Antibody substitutions against a Hahella polyketide synthase protein

The site posed a mixed chemical problem: acidic side chains and exposed loop backbone lay beside hydrophobic patches on helices. A binder had to cover the nonpolar surface while supplying partners for the polar groups it took out of water. The target was a sequence, possibly a single domain, from the Hahella protein annotated as "Polyketide synthase modules and related protein", and the binder was an antibody Fv. All structures and binding outcomes here were computed, not measured.

Target sequence: MKLEKEYIVSFILDRASELTKTSREQLIGDTALASIGVDSLYAVLICGRLEDHFGIEIEPILMFEHRTANEVADALLKMAQPV

Starting antibody: VH: DVQLQESGPSLVKPSQTLSLTCSVTGDSITGRYWSWIRKFPGNRLEYMGYVYSPVGPRYNPSLKSRISITRDTSKNQYYLDLNSVTTEDTATYYCANLRRGYWGQGTLVTVSA VL: DIVLTQSPATLSVTPGNSVSLSCRASQSVNILLHWYQQKSHESPRLLIKYATQLMSGIPSRFRGRGRGTRFRLSINSVETEDFGMYFCQQLASWPYTFGGGTKLEIK

Here is the predicted structure of the unmutated complex.
Amino acid sequence: MKLEKEYIVSFILDRASELTKTSREQLIGDTALASIGVDSLYAVLICGRLEDHFGIEIEPILMFEHRTANEVADALLKMAQPV
Amino acid sequence: DVQLQESGPSLVKPSQTLSLTCSVTGDSITGRYWSWIRKFPGNRLEYMGYVYSPVGPRYNPSLKSRISITRDTSKNQYYLDLNSVTTEDTATYYCANLRRGYWGQGTLVTVSA
Amino acid sequence: DIVLTQSPATLSVTPGNSVSLSCRASQSVNILLHWYQQKSHESPRLLIKYATQLMSGIPSRFRGRGRGTRFRLSINSVETEDFGMYFCQQLASWPYTFGGGTKLEIK
């Protein structure tokens, strides 16, 4: 299975929806995660779930440097290789 | 379980290169941050740098011109080379995956004439 | 580099009493701060990540709190196995520096 942006974005939005209790259908890749209630704690939780799901380690500052799932996914793809 | 083990010389002469190996068992080194940390006499810890396969290493700027961290994925090992050592480089050297809390047992390297 | 200042440098305590260790950052690290324990002749052990998250297998008498520049590690009812060095580490800005440590010793 290749590591693809659409998978990463969908995964992030699903986790954000679960944590903030926001309707998943209202979320898109450019949604500002802070605007829907993703705070610092939720950001590190999502980071941990990304790591567990994709089997790679991620510097948690990445979740703080980027505002949207699209931006996080782009940063992650620059760091990682297909599995 | 994941285990890390340092190996290399315990005594290095000034101006030489300090070379250490970290052997990792129980996990692949791919997709993980593999670090070298040292502890000086007096309990000061310094994060020396890491390698993140497949990207590349990142080094503490204080060591940039002297340090090299490399890896060999086929042996599941990564390495520290520290050039031009002085007595100030005497320390216990640890290999670690800090993200998951795994550390080697540490190896004391003394730099002495 | 972000400087982490730990205080006190040494803390003497009778087992059964509670203690609190301080870590102060020279600039905000948000919640990106870890606590480690290092006993004599052992490697450091990660106790708490992200200021407050207790690692699996660490006793509940350990508690972390703080955000920004001021952090504390509390140990309720210190046990004899708790003596040793405690370090904080920030993960907000490279290089990810450590504090100078607090030595917890028996009184």

Numbering ran sequentially along each chain and followed no antibody scheme. Below, antibody residues are marked heavy or light, and all others belong to the target. Each design was made from, and compared with, the best sequence so far, called the parent sequence.

Design 1 combined R to K at heavy position 100 with A to L at light position 92. The arginine had lain against target E57 in a salt bridge, and the alanine had grazed I61. The predicted affinity conferred by the pair about equaled that of the parent sequence, and neither was kept. Heavy K100 bridged to D52 instead, while light L92 gained contact with I61 as light L32 lost it. Both substitutions seemed to trade one interaction for another.

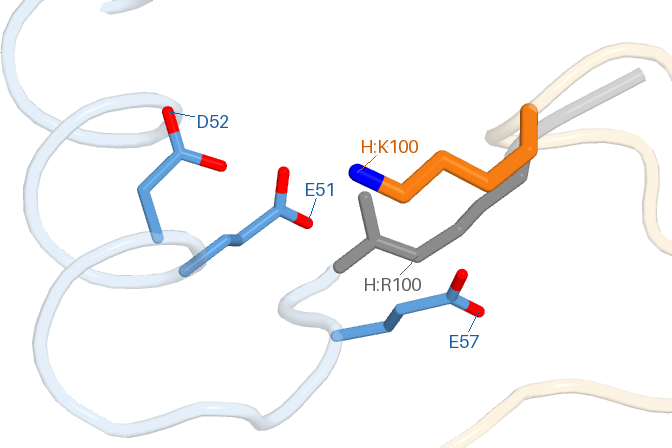
R to K at heavy position 100 near target E51, D52 and E57, with the old side chain gray, the new one orange and target residues blue. These views use one predicted model apiece and draw its polar contacts as dashes; a bond that most other predictions lack is treated as absent in the text.

Design 2 paired R to Y at heavy position 32 with A to L at light position 92. The arginine had packed against E57 and paired with its charge; the alanine had only brushed I61. In the computational screen, the pair was predicted to weaken binding greatly, and it was dropped. No reliable complex emerged. Since the leucine had been tolerated in design 1, suspicion fell on the tyrosine, though it was not tested alone.

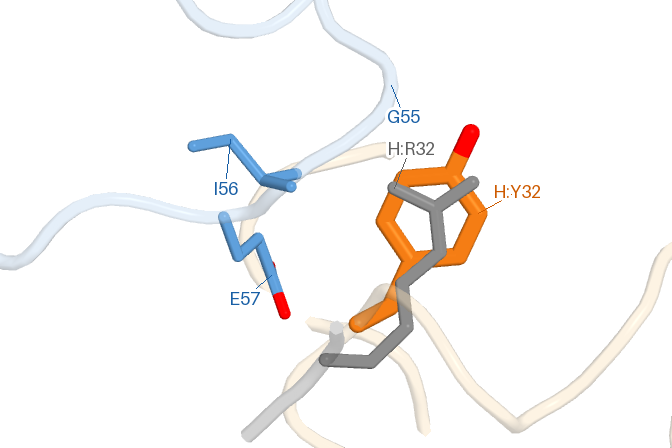
R to Y at heavy position 32, with target G55, I56 and E57.

Design 3 changed only R to K at heavy position 32, the same salt-bridge partner of E57. With this substitution, the antibody was expected to bind about as before, so the arginine stayed. The lysine still rested against E57 but formed no salt bridge. That particular bridge therefore appeared dispensable, at least while a long, positive side chain remained.

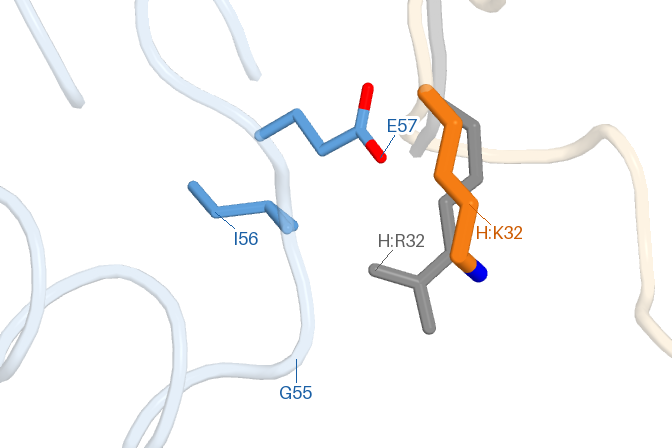
R to K at heavy position 32, with target G55, I56 and E57.

Design 4 substituted Y to F at heavy position 52, where the tyrosine had touched M79 and hydrogen-bonded to the E57 backbone. The computed affinity roughly matched that of the parent sequence, which was retained. The ring still met M79, but the hydrogen bond was gone. Heavy P54 gained contact with A80, and heavy R100 stopped packing against E57, so gains and losses may have canceled.

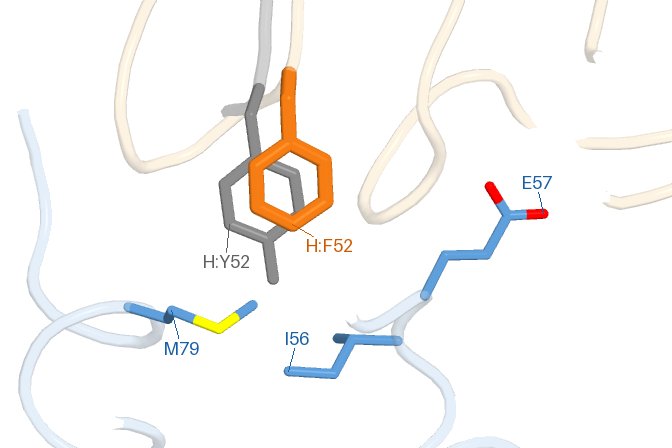
Y to F at heavy position 52, with target I56, E57 and M79.

Design 5 joined Y to V at heavy position 52 with N to D at heavy position 97. The tyrosine had contacted M79 and the E57 backbone, and the asparagine had hydrogen-bonded to E57. The screen predicted much weaker binding, and both were discarded. The complex could not be modelled with confidence. Aspartate may have repelled E57, or valine may have been too short to replace the ring; the effects could not be separated.

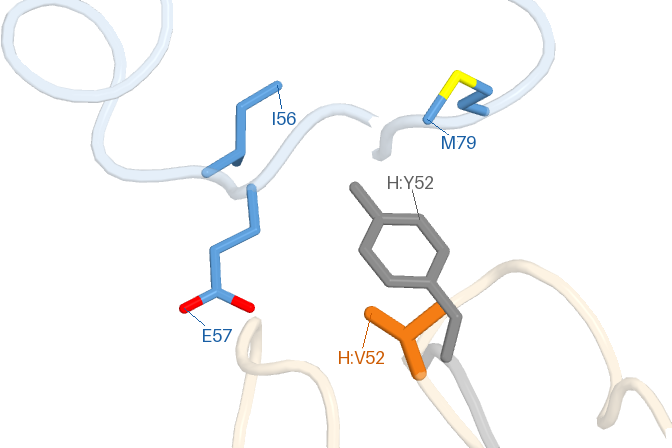
Y to V at heavy position 52, laid onto the parent's pose, with target I56, E57 and M79.

Design 6 made the substitution T to S at light position 52, which had no consistent contact with the target. In this form the antibody was predicted to bind much as before, and the parent sequence stood. Serine made no steady contact either, so the missing methyl group probably mattered little to the interface.

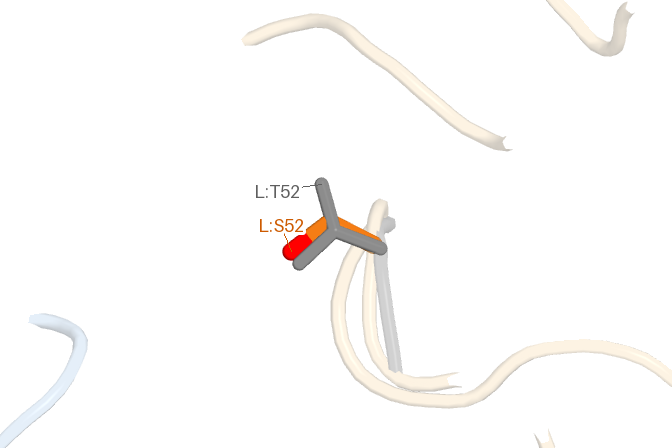
T to S at light position 52, with no target residue close enough to draw.

Design 7 combined Y to F at heavy position 33 with N to I at light position 30. The tyrosine had lain across E57, I58 and E59, its backbone hydrogen-bonding to E57. The asparagine had hydrogen-bonded to S40 and touched F64. The predicted affinity conferred by the pair exceeded that of the parent sequence, and both were carried forward. Heavy F33 preserved the tyrosine's contacts and light I30 stayed on F64, while S40 lost its hydrogen bonds to light positions 30 and 67. More nonpolar side chains may have been cheaper to bury, but neither substitution could be credited alone.

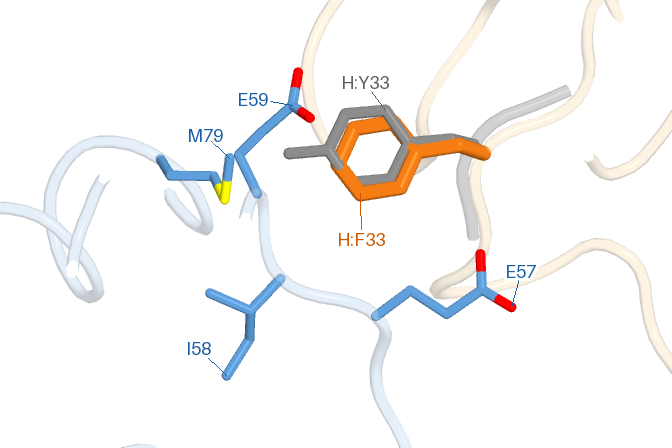
Y to F at heavy position 33, with target E57, I58, E59 and M79.

Design 8 introduced Y to Q at heavy position 52 and G to E at heavy position 56. The tyrosine had engaged M79 and the E57 backbone, while the glycine had just reached V83. In the screen, these substitutions were predicted to weaken binding sharply, and they were set aside. There was no trustworthy pose to inspect. Losing the ring and adding negative charge against an acidic site were both plausible causes.

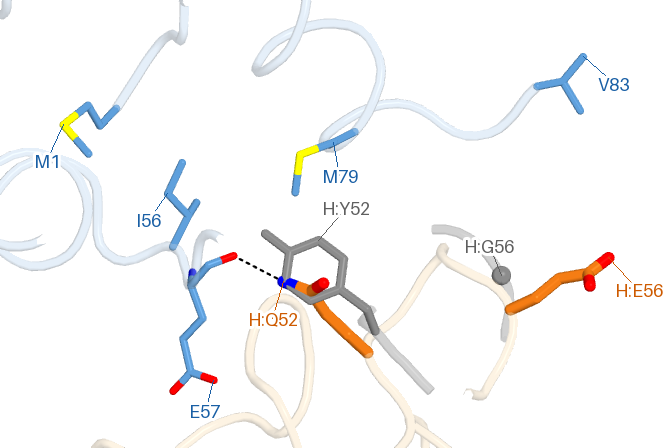
Y to Q at heavy position 52 and G to E at heavy position 56, with target M1, I56, E57, M79 and V83.

Design 9 changed Y to V at light position 50, whose ring had covered V44 and P60. With valine there, the antibody was expected to bind more loosely, so tyrosine was retained. Valine made no stable contact, and the pose shifted. Light I30 reached S40 and L41, and heavy Y52 hydrogen-bonded to the M79 backbone. However, light I31 left S40, light L32 left I61, and heavy G31 lost its backbone bond to E57. The large ring apparently helped seat both chains.

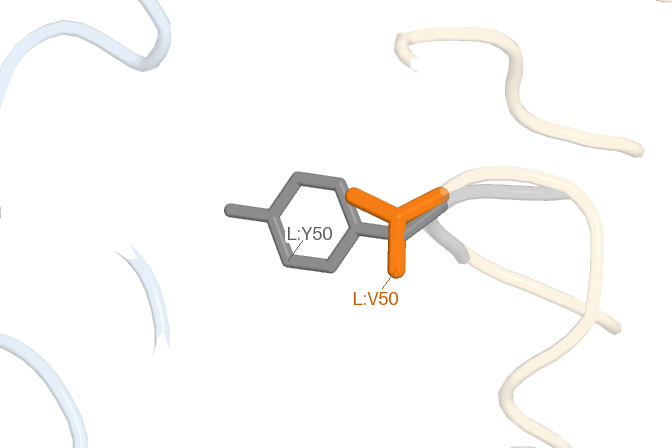
Y to V at light position 50, with the parent laid onto the variant's pose and no target residue close enough to draw.

Design 10 substituted R to H at heavy position 32, where arginine had packed and formed a salt bridge with E57. The modelled affinity trailed that of the parent sequence by a wide margin, and histidine was rejected. No dependable binding geometry was found. Together with the tyrosine and lysine variants, this suggested that a flexible cation suited the acidic loop and a largely neutral ring did not.

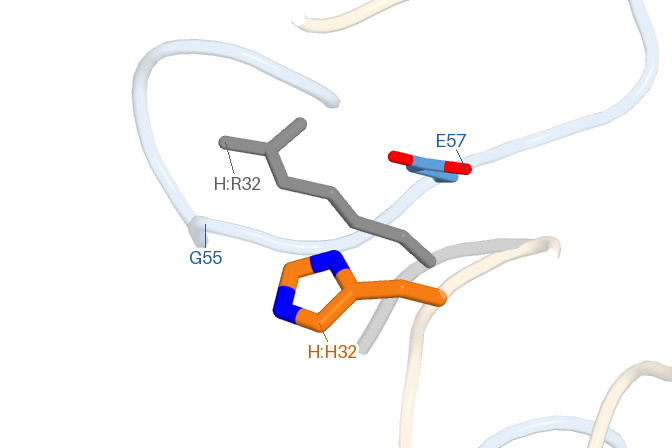
R to H at heavy position 32, with target G55 and E57.

Design 11 changed G to I at heavy position 56, which had made glancing contact with V83. The screen predicted that this would weaken binding, and glycine stayed. Isoleucine found no steady partner, and heavy V55 lost M79, although heavy R99 gained a salt bridge to E59. A branched residue may have disturbed a loop shape that glycine allowed.

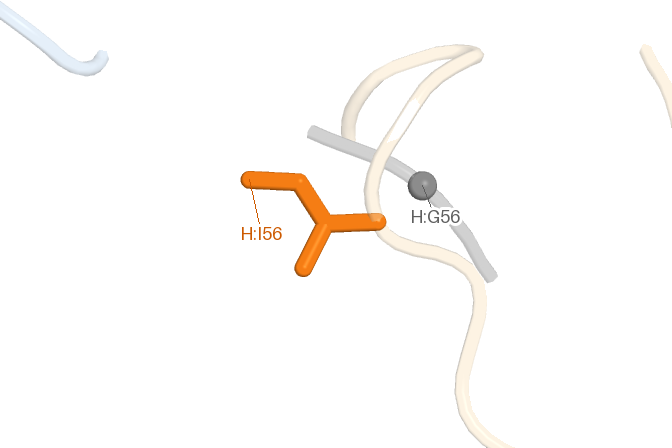
G to I at heavy position 56, with the parent laid onto the variant's pose and no target residue close enough to draw.

Design 12 made the substitution F to L at heavy position 33, where the ring had spanned E57, I58 and E59. Once it carried leucine, the antibody was predicted to bind far more loosely, and the change was dropped. The pose was too uncertain to give contacts. Hydrophobicity alone seemed insufficient here; a flat aromatic face probably fitted the loop better.

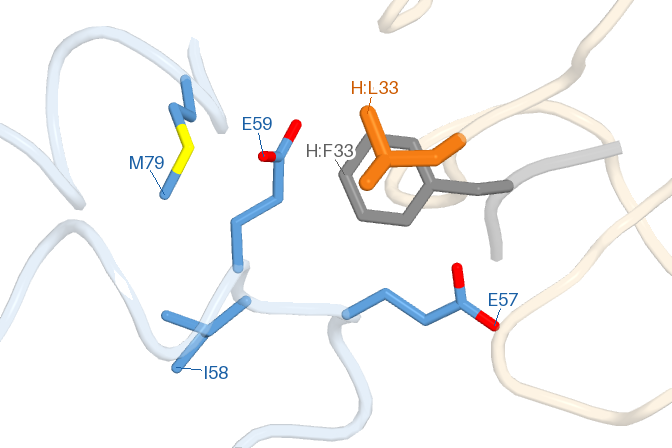
F to L at heavy position 33, with target E57, I58, E59 and M79.

Design 13 repeated Y to F at heavy position 52, now alongside heavy F33 and light I30. The tyrosine had still touched M79 and hydrogen-bonded to the E57 backbone. The predicted affinity surpassed that of the parent sequence, and the substitution was carried forward. Phenylalanine gave up the hydrogen bond but packed against I56 as well as M79. The I56 contact had been absent in design 4, which might explain why the same substitution fared differently in the two backgrounds.

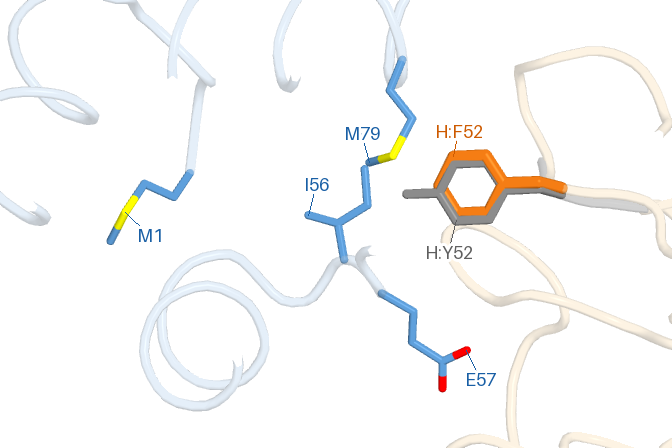
Y to F at heavy position 52, with target M1, I56, E57 and M79.

Design 14 combined R to K at heavy position 99 with Q to M at light position 53. The arginine had formed a salt bridge with E51, hydrogen-bonded to the I58 backbone and touched E57 and E59. The glutamine had skimmed L41, V44 and L45. In the screen, the pair was predicted to strengthen binding, and both entered the parent sequence. Lysine kept all those contacts except E59, while methionine settled against L41. Better coverage of the hydrophobic helix was a plausible reason, although neither substitution was tested separately.

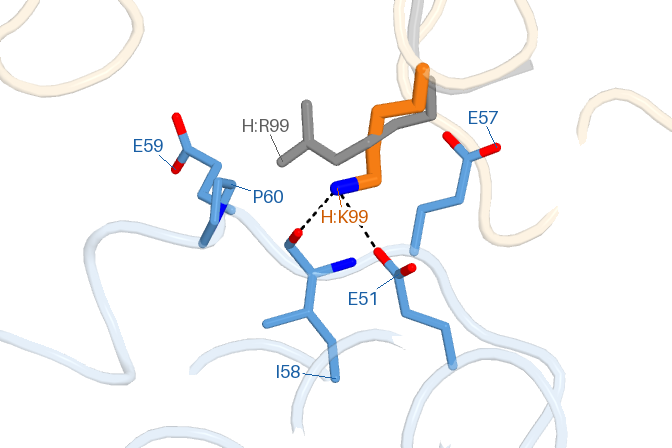
R to K at heavy position 99, with target E51, E57, I58, E59 and P60.

Design 15 paired F to K at heavy position 33 with N to L at heavy position 97. The ring had covered E57 through E59, and the asparagine had hydrogen-bonded to E57. With both in place, the antibody was expected to bind less tightly, and neither was kept. Lysine held E57 and formed a salt bridge with E59 but no longer packed against I58 or E59; leucine scarcely reached E57. Heavy R32 lost its salt bridge, heavy F52 lost M79, and heavy P54 lost A80. The new charge pair apparently could not repay these losses.

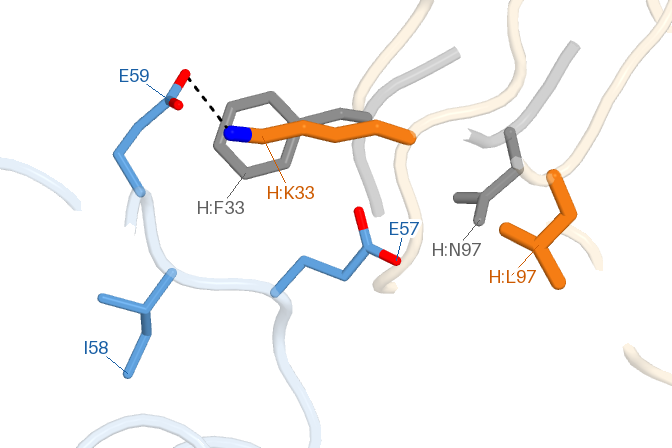
F to K at heavy position 33 and N to L at heavy position 97, with target E57, I58 and E59.

Design 16 changed Y to L at light position 96, where tyrosine had leaned on E59 and hydrogen-bonded to it. The computed affinity fell below that of the parent sequence, so tyrosine remained. Leucine made no lasting contact, and heavy Y50 also lost its hydrogen bond to E59. The two tyrosines seemed to hold this carboxylate jointly, a role leucine could not share.

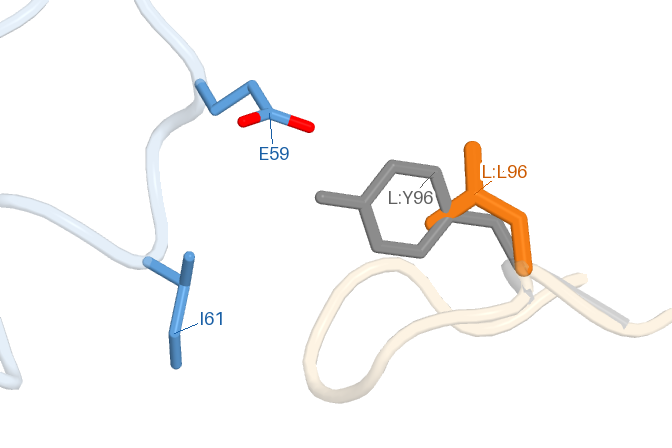
Y to L at light position 96, with target E59 and I61.

Design 17 substituted F to N at heavy position 33, replacing the ring that lay along E57, I58 and E59. The screen predicted weaker binding, and phenylalanine was retained. Asparagine kept the backbone hydrogen bond and packing at E57 but lost I58 and E59, and heavy F52 came away from I56. This again pointed to a need for a broad ring, though the contacts did not explain why leucine had fared worse still.

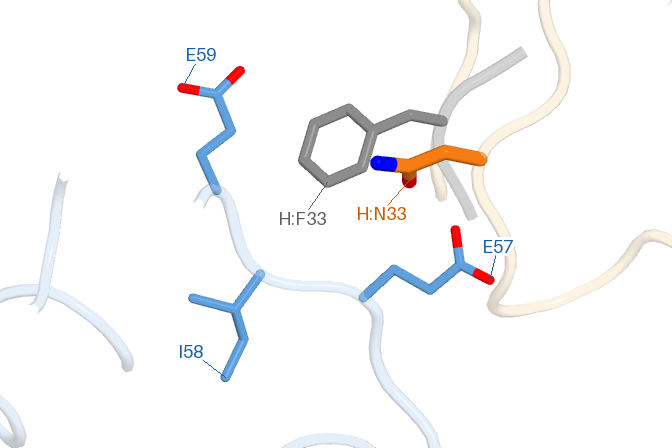
F to N at heavy position 33, with target E57, I58 and E59.

Design 18 combined G to R at heavy position 31 with P to M at heavy position 54. The glycine had shared a backbone-to-backbone hydrogen bond with E57, and the proline had rested on A80. With these substitutions, the antibody was predicted to bind more loosely, and they were not adopted. Both contacts survived, but heavy F52 lost I56. Glycine and proline strongly influence loop shape, so replacing either may have displaced that ring.

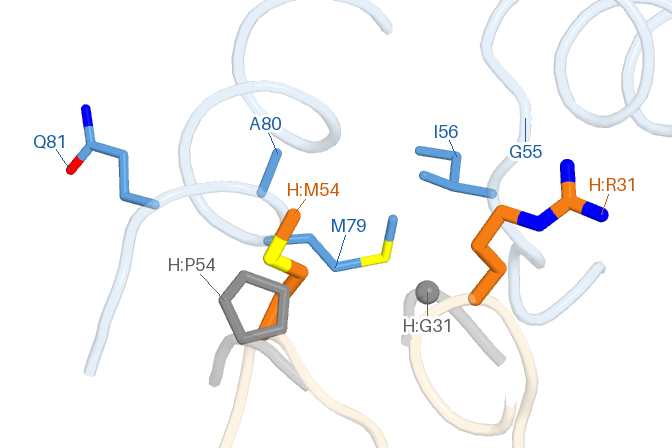
P to M at heavy position 54 and G to R at heavy position 31, with target G55, I56, M79, A80 and Q81.

The best sequence overall was design 14, which differed from the start by heavy F33, F52 and K99 and light I30 and M53. Its predicted binding was far better than that of the starting antibody, and its interface was modelled with confidence.

Final antibody: VH: DVQLQESGPSLVKPSQTLSLTCSVTGDSITGRFWSWIRKFPGNRLEYMGYVFSPVGPRYNPSLKSRISITRDTSKNQYYLDLNSVTTEDTATYYCANLKRGYWGQGTLVTVSA VL: DIVLTQSPATLSVTPGNSVSLSCRASQSVIILLHWYQQKSHESPRLLIKYATMLMSGIPSRFRGRGRGTRFRLSINSVETEDFGMYFCQQLASWPYTFGGGTKLEIK

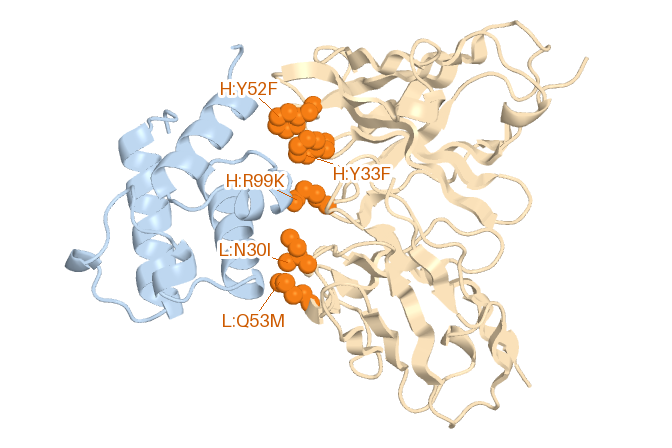
The whole final complex, with the target pale blue, the antibody pale orange and side chains that differ from the start as orange spheres.

The predictions favored a binder that surrounded the target's acidic loop with positive charges and hydrogen-bond donors. Heavy R32, N97, R100 and the heavy G31 backbone met E57; heavy Y50, heavy R58 and light Y96 met E59; and lysine or arginine at heavy position 99 linked E51 with the I58 backbone. They also favored aromatic rings at heavy position 33 along the loop, at heavy position 52 against I56 and M79, and at light position 50 over V44 and P60. Nonpolar side chains at light positions 30 and 53 appeared to suit F64 and L41, although each arrived with a second substitution.

The predictions disfavored replacing those rings or light Y96 with aliphatic side chains, putting nonaromatic polar residues at heavy positions 33 or 52, and placing a ring at heavy position 32. Designs that added acidic residues or replaced the glycines and proline at heavy positions 31, 56 and 54 also fared worse, though mostly in paired substitutions. Giving up a hydrogen bond could be acceptable where packing was preserved, whereas a new salt bridge did not make up for lost packing.